# Designing a minibinder against bacterial single-stranded DNA-binding protein

The target is a bacterial single-stranded DNA-binding protein.

Target sequence: MASLNKVILIGNLGKDPEVKYLPSGIKLAKFSIATSERYKKGENWEEKTEWHNIVSFGKIAERAGDILKKGTSVYLEGRISTNAWETETGEKRHRTEIIASNLMALANRKEFQQETSGNEMSQPPMQQTVSEPPVDSVNDIDDDLPF

Starting binder sequence: DIIEELIRFVEELIRTIEEAMAANQQSQQTSRRQRRAIQRQYQQWLQQLYQLLQQLYQMQQEGGDDGDYDEDELEDIAQRALYYEYLLYEILED

Folding the sequences together gives this model.
């Protein structure tokens, strides 16, 4: 049976990553990434911001702790997972997280303009963000992988 | 052997969850609805872990003696298994 679960995000961290260790001794790092999109509603442009909960393990968590800070622009690949449960009071809860499989700090120069909370969305007039998230000087990403 | 270590890790996770499932069935302190919801959650995790375990066995057979494993696939399986360890840890934290 064939299936695919893949998430690709570019966004900014809202806080420094939370770093801790699993019982196995493996490092984990948790953080949130904001993505924004703008869309036209009537005569106005509105901005929608979506927050994504990220968890990472091992080497990826080490990199997250080493290179990511509040406001850092990051390229991330991962998979999405949602868990659901009930509390003792019968309240149903859901938690959706993205398990990072790859991440790379992007050049977060002023030329990109930081994404902010609010209803920001990407769209052509501000699209300078599109083309070149190349690995810059901060890239321990060279260790990872793609070349 | 890294794949054997990962197999043992996944097997231990499965055993831990199975023990948690048994304890949940014997609980007198939670409602019947809660016990069933917790049981379903553990069953879903076990199903995923068994799939990971089968993937590892298949990789071990296909890799043969040369250890010709796809390192990216092995890393992906490790990340998926660690996620379940994280979920168990998160429950205890919360």
């Amino acid at each position: 049976m064939a299936s695919l679960n893949k998430v690709i995000l570019i966004g900014n961290l809202g806080k420094d990553p939370e770093v801790k260790y699993l019982p196995s001794g493996i490092k984990l790092a948790k953080f949130s990434i904001a993505t924004s999109e703008r869309y036209k509603k009537g005569e106005n442009w509105e901005e929608k911001t979506e927050w994504h909960n990220i968890v990472s393990f091992g080497k990826i968590a080490e990199r997250a702790g080493d290179i990511l800070k509040k406001g850092t622009s990051v390229y991330l690949e991962g998979r999405i997972s949602t868990n659901a449960w009930e509390t003792e009071t019968g309240e149903k809860r859901h938690r959706t997280e993205i398990i990072a499989s790859n991440l790379m700090a992007l050049a977060n120069r002023k030329e990109f303009q930081q994404e902010t909370s609010g209803n920001e969305m990407s769209q052509p007039p501000m699209q300078q963000t599109v083309s070149e998230p190349p690995v810059d000087s901060v890239n321990d990403i060279d260790d990872d992988l793609p070349f | 052997d890294i794949i054997e270590e990962l197999i043992r890790f996944v097997e231990e996770l499965i055993r831990t969850i199975e023990e948690a499932m048994a304890a949940n069935q014997q609980s007198q302190q939670t409602s019947r609805r809660q016990r069933r919801a917790i049981q379903r959650q553990y069953q879903q995790w076990l199903q995923q872990l068994y799939q990971l375990l089968q993937q590892l066995y298949q990789m071990q057979q296909e890799g043969g003696d040369d250890g010709d494993y796809d390192e990216d696939e092995l890393e992906d399986i490790a990340q998926r298994a660690l996620y379940y360890e994280y979920l168990l840890y998160e429950i205890l934290e919360d």

Every structure and change in binding described here is a computed prediction, not a measurement.

Trial 1. The complex formed by the target and the binder bearing Q41V + Y89A is likely tighter than with the starting binder. In the binder's helix 2, valine only grazes target A84 and W85, as glutamine did. In helix 3, Y89 rested against target P23, which alanine just brushes. The contacts do not explain the gain. This variant becomes the parent sequence, the best so far, on which further substitutions are made.

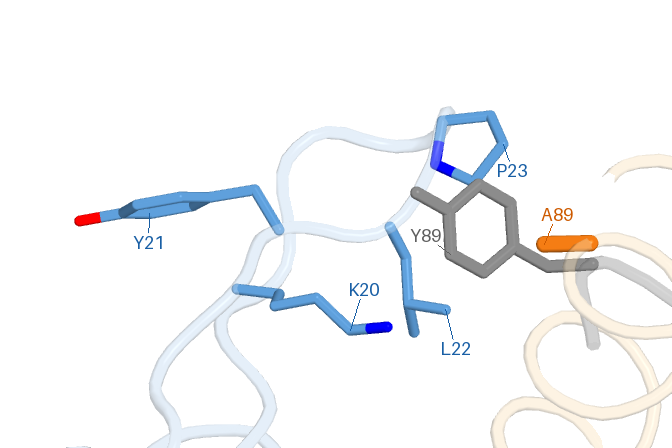
Y89A near target L22 and P23, with the old side chain gray, the new one orange and target residues blue. Each close-up shows one of several predicted models, with close polar atoms joined by dashes; the discussion ignores those that don't recur across predictions.

Trial 2. With F9K + Y83G + A89S, the predicted association with the target deteriorates sharply, and no reliable binding pose emerges. Binder F9, in helix 1, and A89 made only light contacts. Y83, in helix 3, lay against target V55, F57, S81 and I99 and hydrogen-bonded to target N83 and E97. Glycine strips away that ring and favors helices poorly, making Y83G the likeliest cause. The parent sequence stays.

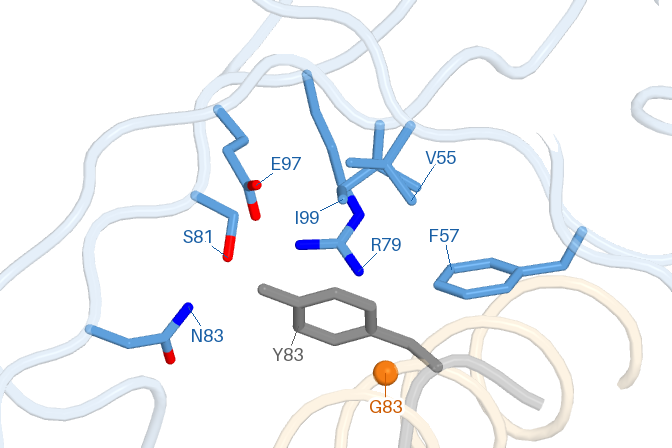
Y83G among target V55, F57, N83, E97 and I99.

Trial 3. The Y83F + E85D + L87K variant's modelled grip is much looser than before. Phenylalanine keeps the packing of binder Y83 but lacks its hydrogen-bonding hydroxyl. Binder E85 lay along target L22, P23 and S24, bonding to the side chain and backbone of S24; the shorter aspartate keeps only the side-chain bond. Binder K87 pairs with target E97 but sits near the like-charged target R95. Any of these could contribute, and none is kept.

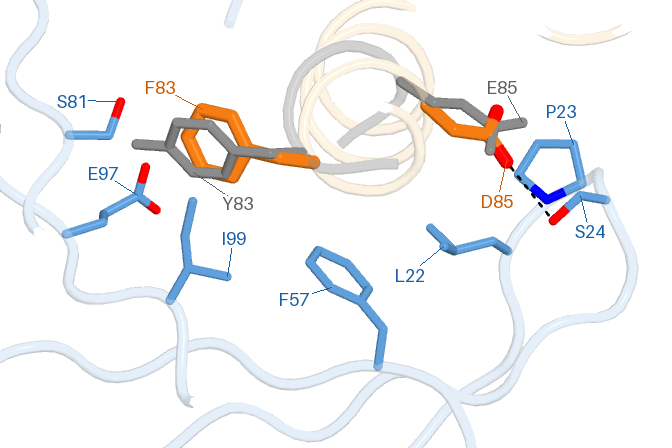
Y83F and E85D with target L22, P23, S24, F57 and E97.

Trial 4. Here E85L + Y86L greatly lowers predicted binding. Leucine at binder position 85 still meets target L22 but cannot hydrogen-bond to target S24. At neighboring position 86, tyrosine bonded to target K30, R95 and E97, whereas leucine makes only nonpolar contact with target L22 and F57. Losing polar bonds at either position could explain the drop. The parent sequence is unchanged.

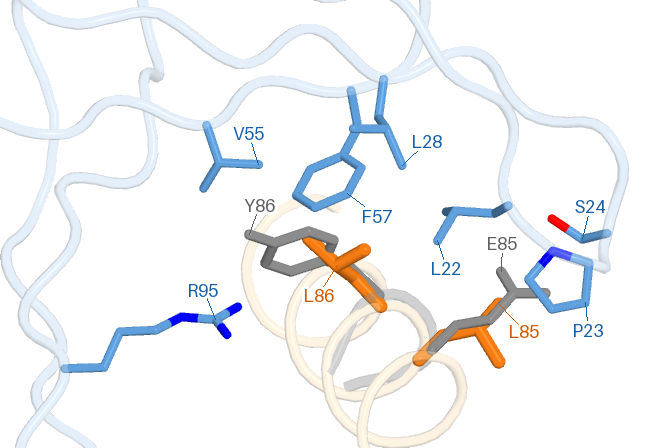
E85L and Y86L with target L22, S24, F57 and R95.

Trial 5. With R80Q + L87I + E90P, all in helix 3, the binder's computed affinity falls. Glutamine at 80 stays against target R79 without arginine's like charge, and isoleucine at 87 gives up only faint contacts. Binder E90, however, formed salt bridges with target K20 and R95 and touched target F147. Proline loses all this and tends to disrupt helices, so it is the leading suspect. The variant is dropped.

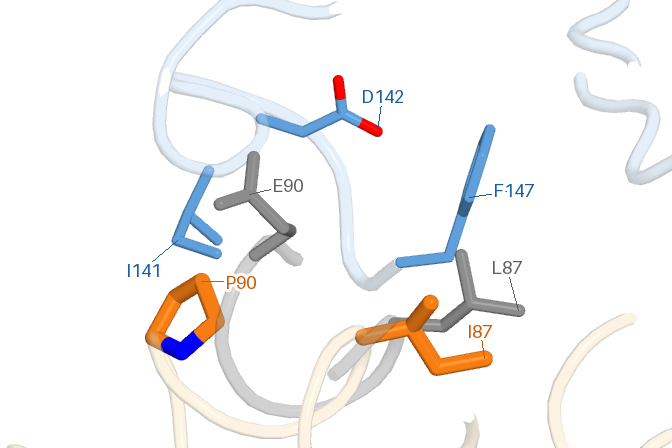
E90P and L87I near target I141, D142 and F147, with the old binder overlaid on the new pose.

Trial 6. The complex with the binder bearing R33A + V41R + Y86L is likely tighter than with the parent sequence. In helix 2, A33 gives up arginine's hydrogen bond to the backbone of target E88, while R41 lies against target W85, which valine only skimmed. Binder L86 trades tyrosine's polar bonds for a hydrophobic seat on target L22, L28 and F57. The pose shifts, and binder D76 gains a salt bridge to target R79. No single substitution can be credited, but the success of Y86L in this company points to E85L as the problem in trial 4. This variant is the new parent sequence.

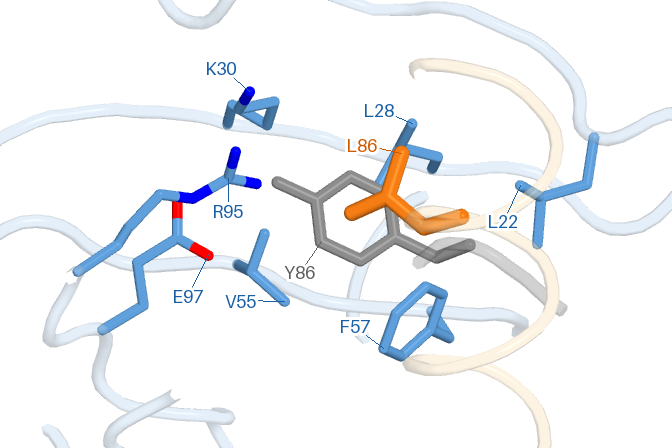
Y86L among target L22, L28, K30, F57 and E97.

Trial 7. With D76E + E85D + E90K, association seems to deteriorate severely, and the prediction settles on no clear pose. Binder E76 keeps the charge that paired with target R79 but changes its reach. E85D again shortens the binder's link to target S24. E90K puts a positive charge where glutamate paired with target K30 and R95, so repulsion is plausible. The parent sequence stays.

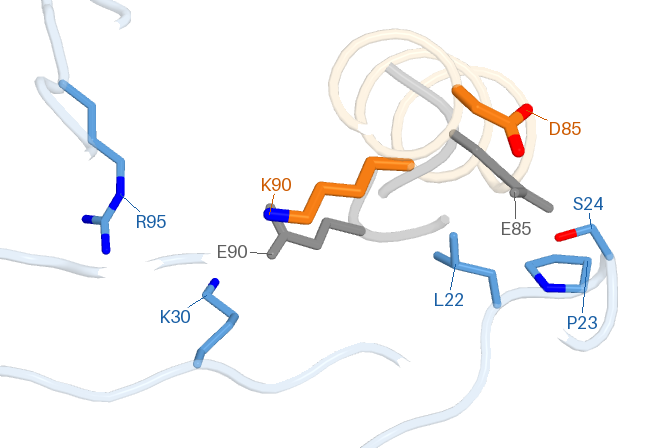
E85D and E90K with target P23, S24, K30 and R95.

Trial 8. The R41T + E85D variant's predicted grip is far looser than before, with no dependable pose. Threonine is probably too short to cover target W85 as binder R41 did, although the similarly sized valine served in an earlier parent sequence. Suspicion therefore leans toward E85D: the right charge may not suffice without glutamate's length. Neither substitution is kept.

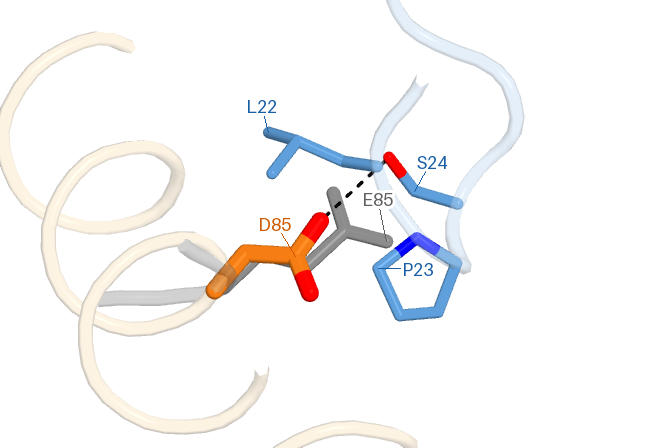
E85D beside target L22, P23 and S24.

Trial 9. Here Q79N + L86F + L87F keeps predicted binding about steady. Binder N79, in helix 3, remains against target I99 but loses glutamine's hydrogen bond to the backbone of target A100. Binder F86 keeps leucine's partners and adds target K30, while binder F87 sits more fully on target N83 and R95. Binder E90 loses its salt bridge to target K30, which may offset the extra packing. The parent sequence is retained.

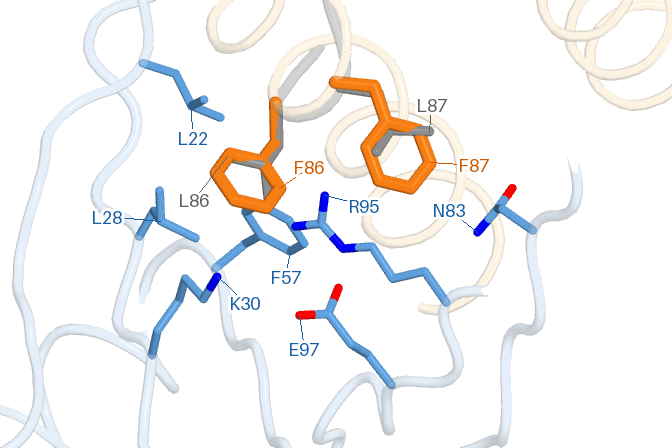
L86F and L87F with target L22, L28, K30, F57, N83 and R95.

Trial 10. With R80I + E90V, computed affinity falls steeply, and the binder cannot be placed with confidence. Isoleucine replaces the binder arginine that lay against target R79, and valine removes the acid that paired with target K30 and R95. Both are also beta-branched, which suits helices poorly. The result echoes trial 5, without separating the two positions. The variant is discarded.

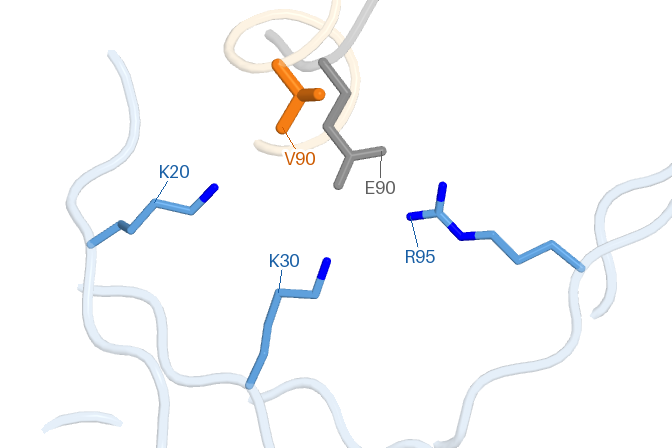
E90V near target K20, K30 and R95, with the variant overlaid on the earlier design's pose.

Trial 11. The complex with the binder bearing L82I + E85P is likely much looser than with the parent sequence, and its arrangement is uncertain. Binder L82 nestled against target L22, I26 and F57, where isoleucine's different branching may fit less well. Proline at 85 cannot reproduce the hydrogen bonds to target S24 and may kink helix 3. The parent sequence stands.

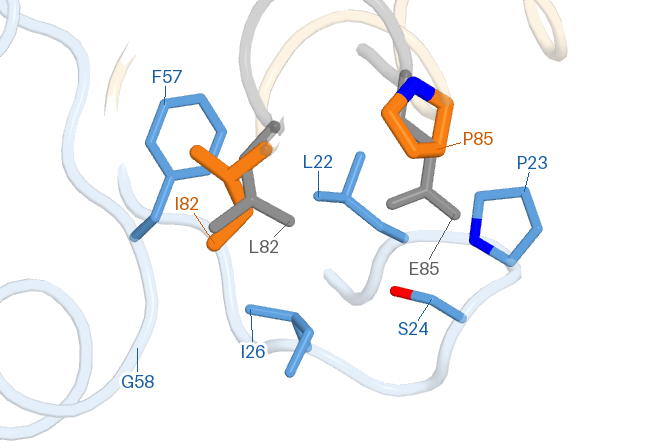
L82I and E85P near target L22, S24, I26 and F57, with the variant overlaid on the earlier design's pose.

Trial 12. With R80K + E85N, the modelled association deteriorates greatly, leaving no trustworthy pose. Lysine preserves the binder's positive charge beside target R79 and looks the milder change. Asparagine can hydrogen-bond, but it is neutral and shorter than glutamate, so it probably serves the target's L22 to S24 stretch poorly. Neither substitution is carried forward.

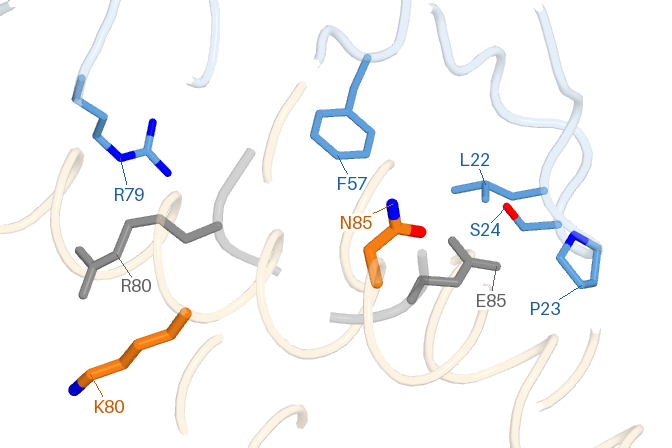
R80K and E85N with target L22, P23, S24 and R79.

Trial 13. The R41Q + L56I + Q79N variant's grip is predicted to be much looser than before. Binder Q41 only skims target W85, and position 56, in helix 2, makes no lasting target contact with either side chain. Binder N79 lies on target F57, where glutamine met target I99 and A100, and binder L86 loses target L28. Since Q79N was tolerated in trial 9, weaker contact at 41 or an indirect effect of L56I may be responsible. The parent sequence stays.

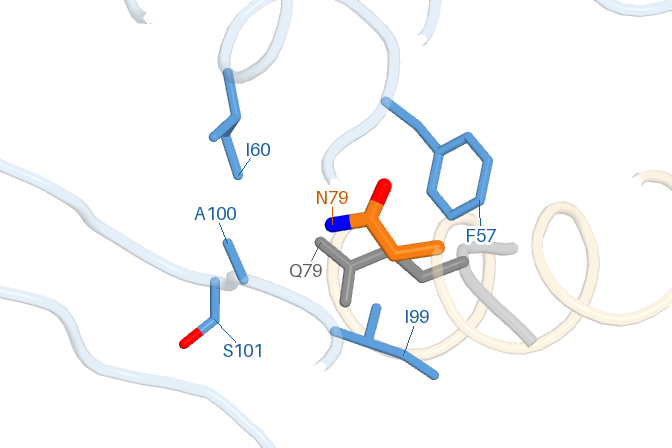
Q79N near target F57, I99 and A100.

Trial 14. Here R80Q + L86Y leaves computed binding about level. Binder Q80 still touches target R79, without the charge repulsion. Binder Y86 exchanges contact with target L22 and L28 for packing on target K30 and V55 and hydrogen bonds to K30 and target E97. Position 86 thus appears to accept either chemistry, and R80Q looks less likely to explain trial 5. The parent sequence is kept.

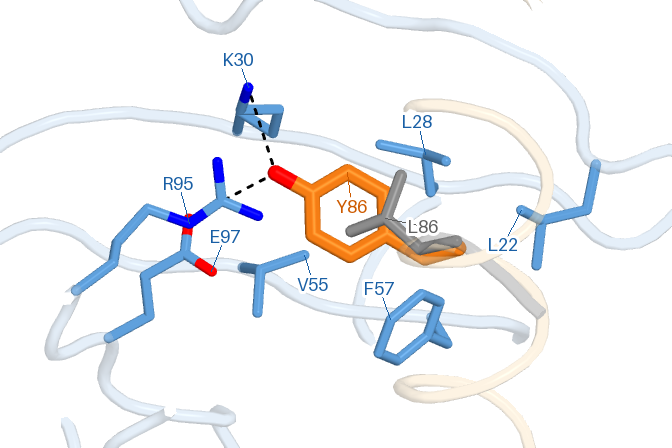
L86Y among target L22, L28, K30, V55, F57 and E97.

Trial 15. With E5R + Q79N, the binder's predicted affinity rises. In helix 1, E5 had no stable target contact, while R5 lightly touches target F147. Binder N79 stays on target I99 and loses the bond to target A100. These contacts hardly explain the gain. A positive charge may suit the target's acidic tail, but E5R is not tested alone. Both substitutions are kept.

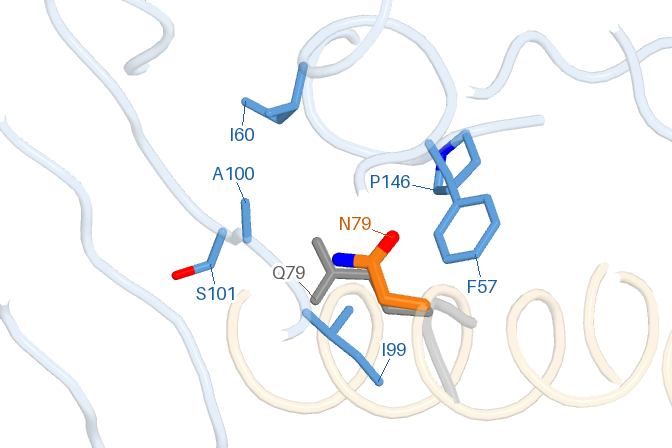
Q79N near target F57, I99, A100 and P146.

The best design overall comes from trial 15. It carries E5R + R33A + Q41R + Q79N + Y86L + Y89A, has a confidently modelled interface, and is predicted to bind far better than the starting binder.

Final binder sequence: DIIERLIRFVEELIRTIEEAMAANQQSQQTSRAQRRAIQRRYQQWLQQLYQLLQQLYQMQQEGGDDGDYDEDELEDIANRALYYELLLAEILED

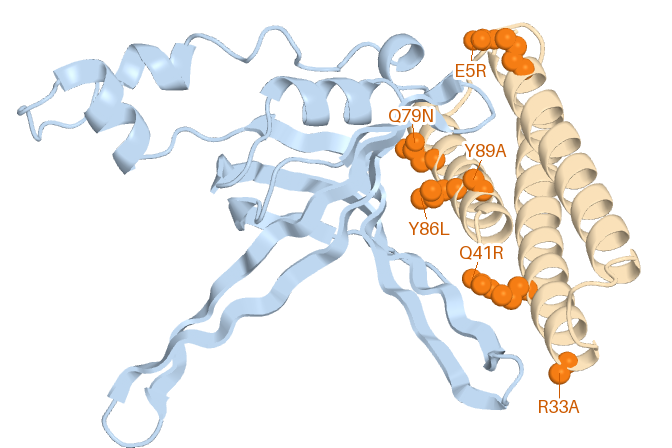
The whole final complex, with the target pale blue, the binder pale orange and side chains that differ from the start as orange spheres.

The predictions favor an interface carried by the binder's helix 3. Binder L82 and Y83 cover the hydrophobic strand surface around target F57, with the tyrosine hydroxyl bonding to target E97. Position 86 suits a large hydrophobic or aromatic side chain, whether leucine, phenylalanine or tyrosine. On the flanks, the predictions favor glutamate at binder position 85 for target S24, glutamate at 90 for target K30 and R95, and aspartate at 76 for target R79. Binder R41 on target W85, and binder L6 and F9 on target F147, extend the contact, while alanine suffices at binder position 89.

The predictions argue against replacing binder Y83, E85 or E90, even conservatively at 83 and 85, and against proline or glycine in this stretch of helix 3. Every such variant is computed to bind worse, though each carries other substitutions too, so these rules rest on recurring patterns rather than isolated tests.